# Fitting an antibody to a carboxymuconolactone decarboxylase-like protein

A glutamine projects from a helix of the target, offering both hydrogen bonds and a surface to lean on. The target is a carboxymuconolactone decarboxylase-like domain-containing protein from Alphaproteobacteria, and the binder is an antibody Fv. All structures and binding effects here are computed, not measured.

Target sequence: MALKKEDPAFQAGREMRKQLFGAGSIERLDAADDFHEPLENYVTAACFGETWTRPGLTLRERSLITMAICAALNRHTPLKRLVKCAVQNGATKEDIREVLLQTTLYIGVAGGVESWGLAAEALKEIDAY

Starting design: VH: QVQLVQSGAEVKKPGASVKVSCKASGYTLTLGTINWVRQAPGQGLEWMGDIHLVLNEKQYDKKFQGRVTMTRDTSISTAYMELSRLRSDDTAVYYCARGIIMSKTGKMEDVWGQGTTVTVSS VL: DIQMTQSPSFLSASVGDRVTITCRASQGISNTLAWYQQKPEKAPKRLIYAASRLESGVPSRFSGSGSGTEFTLTISSLQPEDFATYYCQQDYSTRWTFGQGTKLEIK

Backbone model:
């Protein structure tokens, strides 16, 4: 399902994506082909426009929660993005480590070790290691 | 709230460089994109480029490509804009700005620095 | 690149007047347009975002409308503090573009 780009949720989501993930994320959204466009529009509106904008959790909390989910589901690229997003939203290196430790307890050492490596890579890429 | 505090006024000679800083202050920072906008005396607003404070991704307007360098230091929440090979028509007020900042209430806000006057004269 | 053209560039009006400023985009920008007010020696202040949504604390005499390529800012009853320069700005692309400005002066 794709939302209309004129919808307020899409506009709010586009701005949220720009804030969290920079111009590159918006360039990817704007360059989406007809196969990817429905997904990009849905993610922009529903995820970033309607969910990430809600006041019930801070952007920091949302970043850490989503980071843990990506680690648990072995979503490598999203995991690295969410580590950077967490830093952007005020998480410390120590906060990230605590979340990974908590997550490792419930997903096992094999999943945990890989997630720690990816998080370290992400932190090094933004000079926060 | 969040405030953007810029470095003080600069007087430069043609051919020199200037580096303007923009520090985000106030607690619970969302480190995002800082835009740089200048305004020559009596003129309109001119976007120069932006930098993402965390990702270090940069965009420069074509007019300034090759003369502008935007950098950041994430540890002190500060963005920098350096303009080289200054000319008299670079005399302007230089602003840093953020587009939208999400607060705990979900409200969107516009934040601009106070501006830094750069004067380029012989 | 997206070009933004404001009209008029200069407007002379009296307190109490209804004034309208227009802004045209060189391509469709949906509703991703902001209106800024700038007073001398001050940073610009955003009044309206998303074409029609007022910033917190902005008087209700300010309103915005439009989508696509044509947008308007209306001040329904001009007050003395409204004499300033007004800019439209697109944020649809990854890059900001400002209109050239409209200077609103007292008649």
């Amino acid at each position: 399902m794709a939302l209309k780009k004129e919808d307020p949720a899409f506009q709010a989501g586009r701005e949220m994506r720009k804030q969290l993930f920079g111009a590159g994320s918006i360039e990817r959204l704007d360059a989406a082909d007809d196969f990817h466009e429905p997904l990009e529009n849905y993610v922009t509106a529903a995820c970033f426009g309607e969910t990430w904008t809600r006041p019930g959790l801070t952007l920091r909390e949302r970043s850490l929660i989503t980071m843990a989910i990506c680690a648990a589901l072995n979503r490598h690229t999203p995991l690295k993005r969410l580590v950077k997003c967490a830093v952007q939203n005020g998480a410390t290196k120590e906060d990230i480590r605590e979340v990974l430790l908590q997550t490792t307890l419930y997903i096992g050492v094999a999943g945990g070790v890989e997630s720690w490596g990816l998080a370290a890579e992400a932190l090094k890429e933004i000079d926060a290691y | 709230q969040v405030q953007l505090v810029q470095s003080g006024a600069e007087v430069k000679k043609p051919g020199a460089s200037v580096k303007v800083s923009c520090k985000a202050s106030g607690y619970t920072l969302t480190l995002g994109t800082i835009n740089w906008v200048r305004q020559a005396p009596g003129q309109g607003l001119e976007w120069m480029g932006d930098i993402h404070l965390v990702l270090n991704e940069k965009q420069y307007d074509k007019k300034f490509q090759g003369r502008v360098t935007m950098t950041r230091d994430t540890s002190i929440s500060t963005a920098y804009m350096e303009l080289s090979r200054l000319r008299s028509d670079d005399t302007a007020v230089y602003y840093c700005a953020r587009g939208i900042i999400m607060s705990k209430t979900g409200k969107m806000e516009d934040v601009w620095g106070q501006g830094t006057t750069v004067t380029v004269s012989s | 690149d997206i070009q933004m053209t404001q009209s008029p560039s200069f407007l002379s009006a009296s307190v109490g007047d209804r004034v309208t400023i227009t802004c045209r985009a060189s391509q469709g920008i949906s509703n991703t347009l902001a209106w800024y007010q700038q007073k001398p020696e001050k940073a610009p202040k955003r009044l309206i975002y998303a074409a029609s949504r007022l910033e917190s604390g902005v008087p209700s005499r300010f309103s915005g409308s439009g989508s696509g390529t044509e947008f308007t800012l209306t001040i329904s009853s001009l007050q003395p503090e409204d004499f300033a320069t007004y800019y439209c700005q697109q944020d649809y692309s990854t890059r900001w573009t400002f209109g050239q400005g409209t200077k609103l002066e007292i008649k």

Numbering is sequential along each chain. Binder residues are marked heavy or light, and unmarked residues belong to the target. The glutamine is Q88, which meets the heavy loops CDR-H1 and CDR-H2, while the light chain lies along Q11, R14 and K18. Each variant is built on the template, the best design so far.

## Heavy L31Q + V54S

Heavy L31 rests on Q88 and hydrogen-bonds to it through its backbone, while heavy V54 touches K84, Q88 and I126. What happens when they become glutamine and serine?

Result: The variant scores level with the template, which stays. Heavy Q31 gains a hydrogen bond to N89, but heavy S54 loses K84 and I126, and the heavy R72 salt bridge to D127 disappears. Gains and losses may cancel.

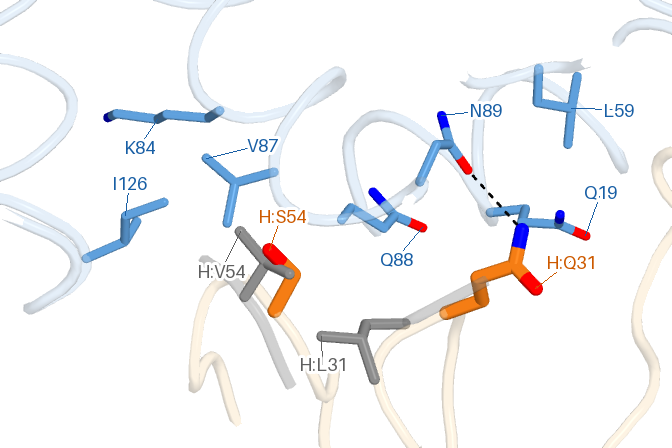
Heavy L31Q + V54S near K84, Q88 and N89, with old side chains gray, new ones orange and target residues blue. In every panel, a dashed line is a polar contact in that particular model; a bond that most other predictions lack is treated as absent in the text.

## Light D91Q

Light D91 makes a salt bridge with K18 and a backbone hydrogen bond to R14, but sits near negative E15. How does neutral glutamine fare?

Result: The modelled interaction is essentially unchanged, and aspartate stays. Light Q91 only grazes R14 and E15, so relief from repulsion may offset the lost bonds.

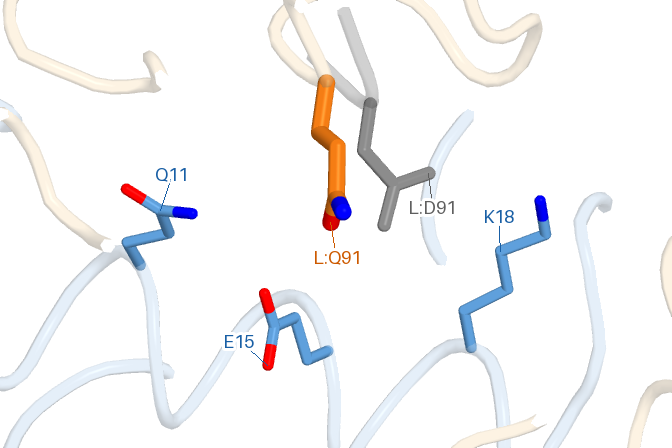
Light D91Q beside Q11, E15 and K18.

## Light N31I

Light N31, in CDR-L1, lies against Q11. Does a hydrophobic isoleucine make a difference?

Result: The two designs score about alike, so the template stands. Light I31 reaches E6 as well as Q11, but these polar partners probably offer little hydrophobic burial.

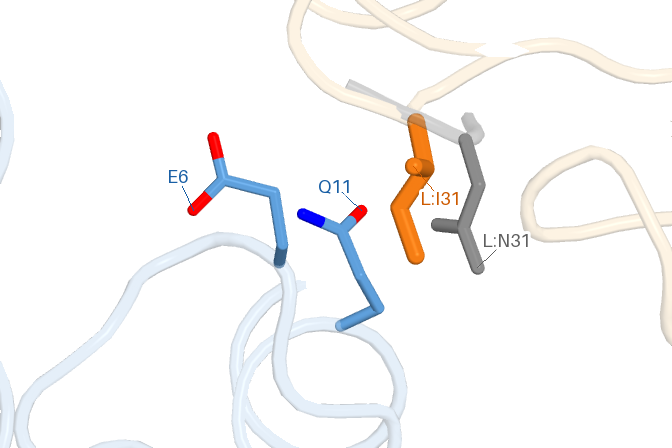
Light N31I beside E6 and Q11.

## Heavy M102T

Heavy M102, in CDR-H3, has no lasting contact with the target. What does the smaller threonine do?

Result: This variant scores above the template and replaces it. Heavy T102 merely brushes L59, while the heavy I101 backbone gains a hydrogen bond to Q19 and heavy H52 loses one to Q88. The first variant makes that same exchange without benefit, so the contacts leave the gain unexplained.

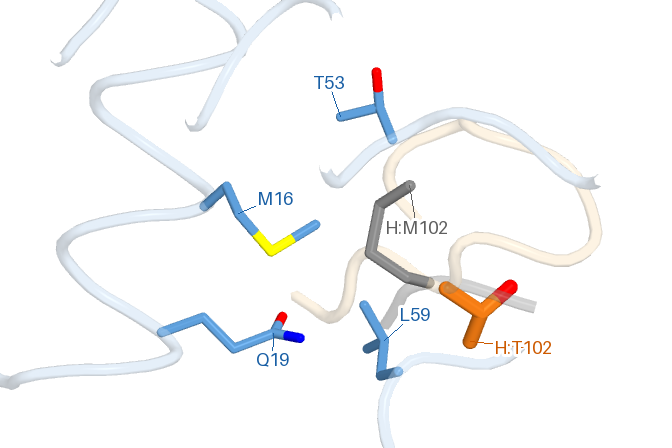
Heavy M102T among M16, Q19, T53 and L59.

## Heavy L31T + H52F + K104D + G106R

Heavy L31 holds Q88, and heavy H52 hydrogen-bonds to the Q19 backbone. Heavy K104 and heavy G106 skim P55 and T53, respectively. What follows from replacing all four?

Result: The modelled interaction gets stronger, and all four replacements carry forward. In a shifted pose, heavy F52 lies against F21, G22 and Q88, heavy T31 stays on Q88, and heavy D104 grazes T58. Heavy R106 touches L59 and bonds to the backbone of R54 and L57, despite positive R62 nearby. Arginine suits exposed loop carbonyls and probably contributes, though this variant cannot apportion credit.

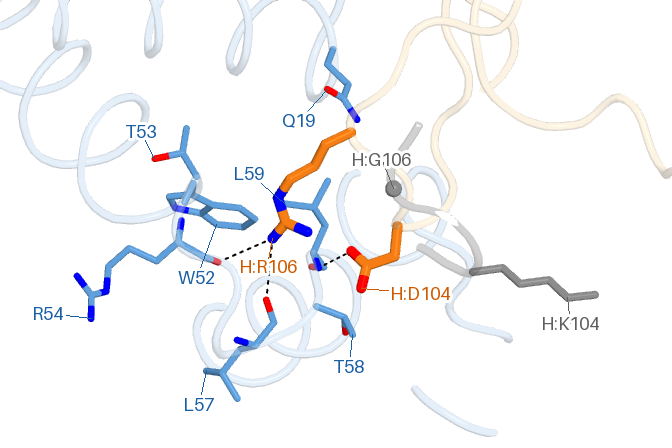
Heavy G106R + K104D near R54, L57 and T58, with the old binder laid onto the new pose.

## Heavy R106L + light D91R

Heavy R106 bonds to that target loop, and light D91 pairs with K18. What if the first becomes leucine and the second arginine?

Result: The variant scores below the template and is dropped. Heavy L106 finds no stable partner, and light R91 keeps a backbone bond to K18 without the salt bridge. Either loss could be responsible.

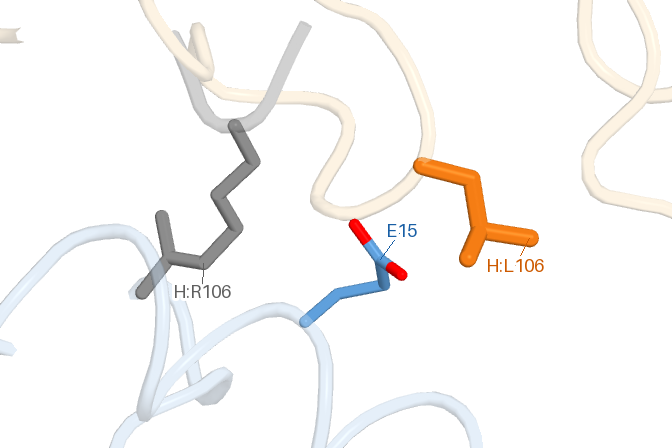
Heavy R106L with E15 drawn and the old binder superposed on the new pose.

## Heavy I101L + T102D

Heavy I101 and heavy T102 now scarcely reach Q19. How do leucine and aspartate compare?

Result: The pair strengthens the modelled interaction and joins the template. Heavy L101 nestles against M16, Q19 and L59, while heavy D102 only brushes L59. Nearby, heavy S103 gains hydrogen bonds to the backbone of L59 and R60. Leucine's branching may fit better, or aspartate may help position the loop.

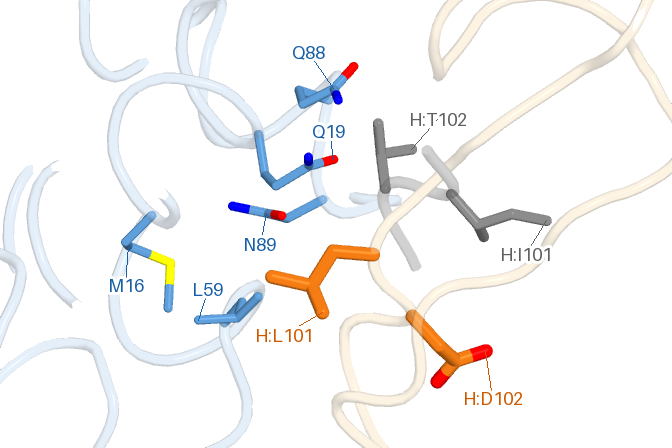
Heavy I101L + T102D near M16, Q19 and L59.

## Light Y92N + S93H

In CDR-L3, light Y92 lies across Q11 and R14 and hydrogen-bonds to both, while light S93 hardly meets R14. What do asparagine and histidine bring?

Result: The modelled interaction gets much weaker, so neither is kept. Light H93 bonds to R14, but light N92 retains only its backbone bond there. Losing the broad aromatic ring is the likely cost.

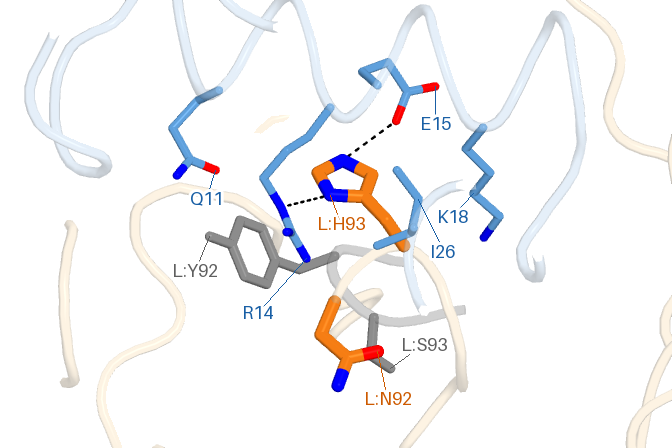
Light Y92N + S93H beside Q11, R14 and K18.

## Heavy L55Y + D102I

Heavy L55 leans on K84, and heavy D102 sits at the edge of L59. How are tyrosine and isoleucine received?

Result: Together they score below the template and are set aside. Heavy Y55 adds F21, Q88 and a bond to the L20 backbone. However, heavy L101 leaves M16 and L59, and heavy G32 loses its bond to Q88. The new contacts may come at the expense of more useful ones.

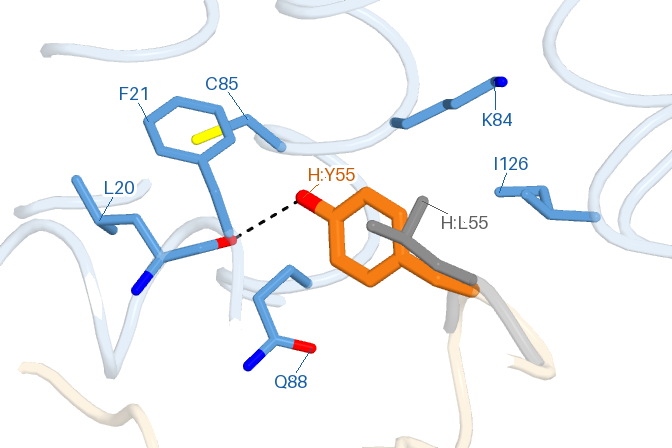
Heavy L55Y among L20, F21, K84 and Q88.

## Heavy M108K

Heavy M108, in CDR-H3, rests against Q19. What happens with lysine, similarly long but charged?

Result: Predicted binding is far weaker, and methionine stays. Heavy K108 forms a salt bridge with E15, but the Q19 contact goes, and heavy L101 and heavy S103 lose contacts with L59. The charge pair apparently cannot repay the disturbance to the loop.

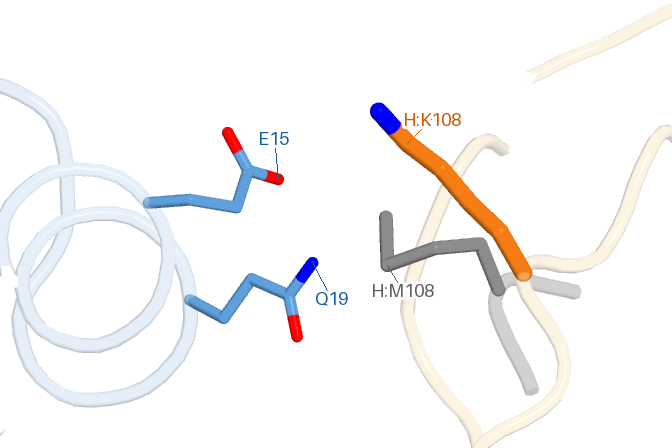
Heavy M108K beside E15 and Q19.

## Heavy R106M

In this template, heavy R106 touches L59 and bonds to the backbone of W52, T53, R54 and L57, close to positive R62. How does uncharged methionine fare?

Result: The modelled interaction gets weaker, so arginine remains. Heavy M106 settles against M16 and T53, but its side chain cannot donate hydrogen bonds, and heavy S103 also loses its bonds. This single replacement suggests that arginine's bonding outweighs any repulsion.

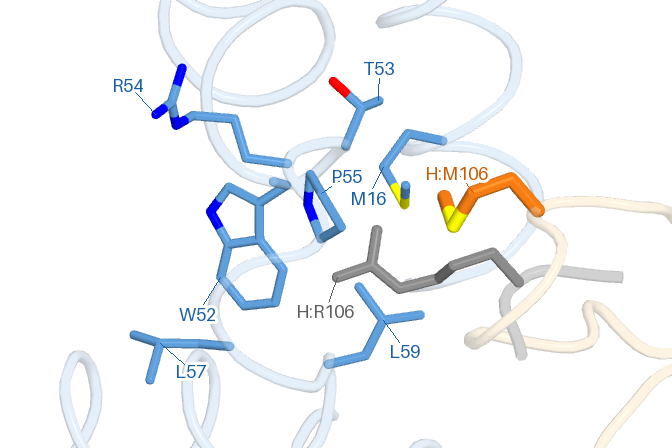
Heavy R106M near M16, W52, T53, R54 and L57.

## Heavy T31L + F52H + L101I + R106G

Heavy T31 and heavy F52 meet Q88, heavy L101 covers M16, Q19 and L59, and heavy R106 holds the target loop. What if all four revert to their starting residues?

Result: The variant scores far below the template and is discarded. The pose shifts, heavy H52 trades the phenylalanine's packing for a bond to Q19, heavy I101 misses M16, and heavy G106 only skims the loop. Heavy L31 bonds to Q88 through its backbone. The losses probably add up, though their shares are unknown.

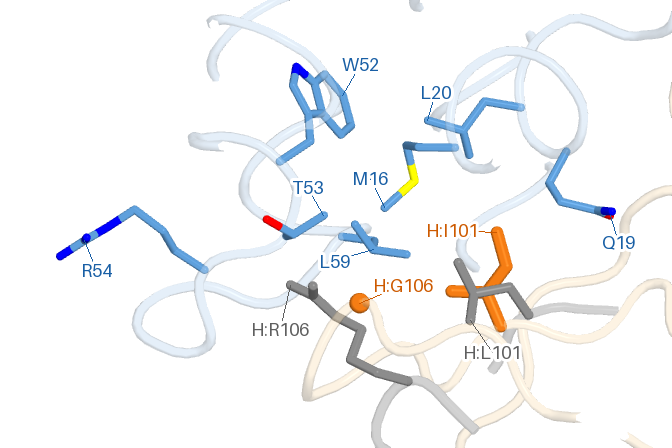
Heavy R106G + L101I near M16, Q19, T53 and L59.

## Heavy S103K + R106W + M108T + light S30L

Heavy S103 and heavy R106 bond to the target backbone, heavy M108 touches Q19, and light S30 touches Q11. What comes of lysine, tryptophan, threonine and leucine in their places?

Result: A much weaker modelled interaction leaves the template in place. Heavy K103 meets L59, heavy W106 meets M16 and T53, heavy T108 grazes E15, and light L30 adds K5 and E6. This packing probably cannot replace the lost hydrogen bonds and Q19 contact.

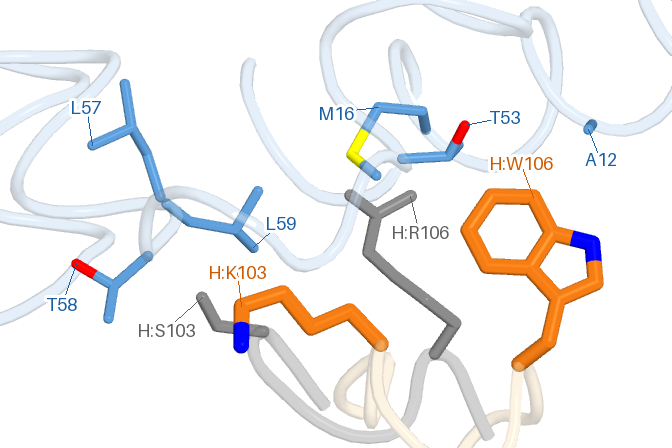
Heavy R106W + S103K near M16, T53 and L59, with the old binder overlaid on the new pose.

## Heavy F52V + M108V

Heavy F52 covers F21, G22 and Q88, while heavy M108 lies on Q19. What does valine do at both positions?

Result: This variant scores far below the template and is not kept. Its placement on the target is too uncertain to read contacts from. Valine may simply be too short at one or both sites.

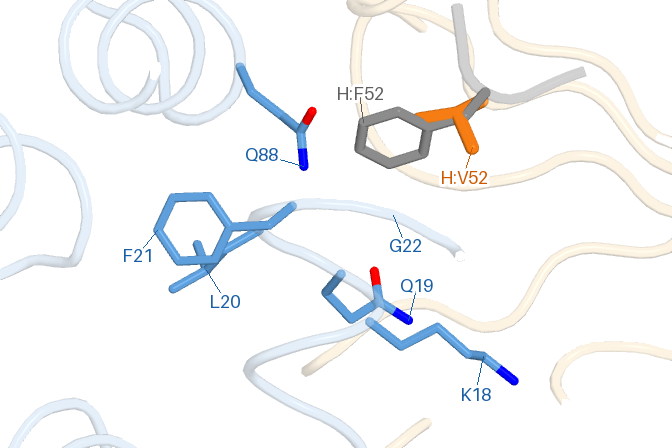
Heavy F52V near F21, G22 and Q88.

## What the target asks of a binder

The best design overall comes from the heavy I101L + T102D variant. Relative to the start, it carries heavy L31T + H52F + I101L + M102D + K104D + G106R and an unchanged light chain. It scores far above the start, with a confidently predicted interface.

Final design: VH: QVQLVQSGAEVKKPGASVKVSCKASGYTLTTGTINWVRQAPGQGLEWMGDIFLVLNEKQYDKKFQGRVTMTRDTSISTAYMELSRLRSDDTAVYYCARGILDSDTRKMEDVWGQGTTVTVSS VL: DIQMTQSPSFLSASVGDRVTITCRASQGISNTLAWYQQKPEKAPKRLIYAASRLESGVPSRFSGSGSGTEFTLTISSLQPEDFATYYCQQDYSTRWTFGQGTKLEIK

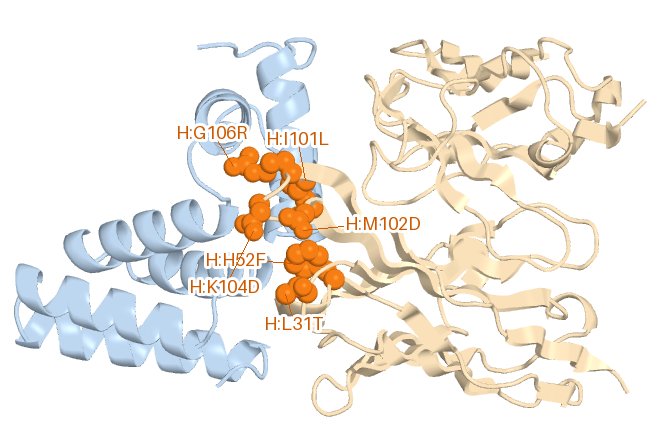
The whole final complex, with the target pale blue, the binder pale orange and side chains that differ from the start as orange spheres.

The predictions favor hydrogen-bond donors facing the target backbone from W52 to R60: arginine at heavy 106 and a small serine at heavy 103. Beside them, they favor hydrophobic side chains, with heavy L101 on M16 and L59 and heavy M108 on Q19. Aromatic rings appear to suit heavy 52, against F21 and Q88, and light 92, against Q11 and R14. Of these preferences, only those at heavy 106 and heavy 108 are backed by single replacements.

The predictions argue against shrinking those rings, putting a hydrophobic residue at heavy 106 or lysine at heavy 108, and adding contacts that loosen the hold of CDR-H3 around L59.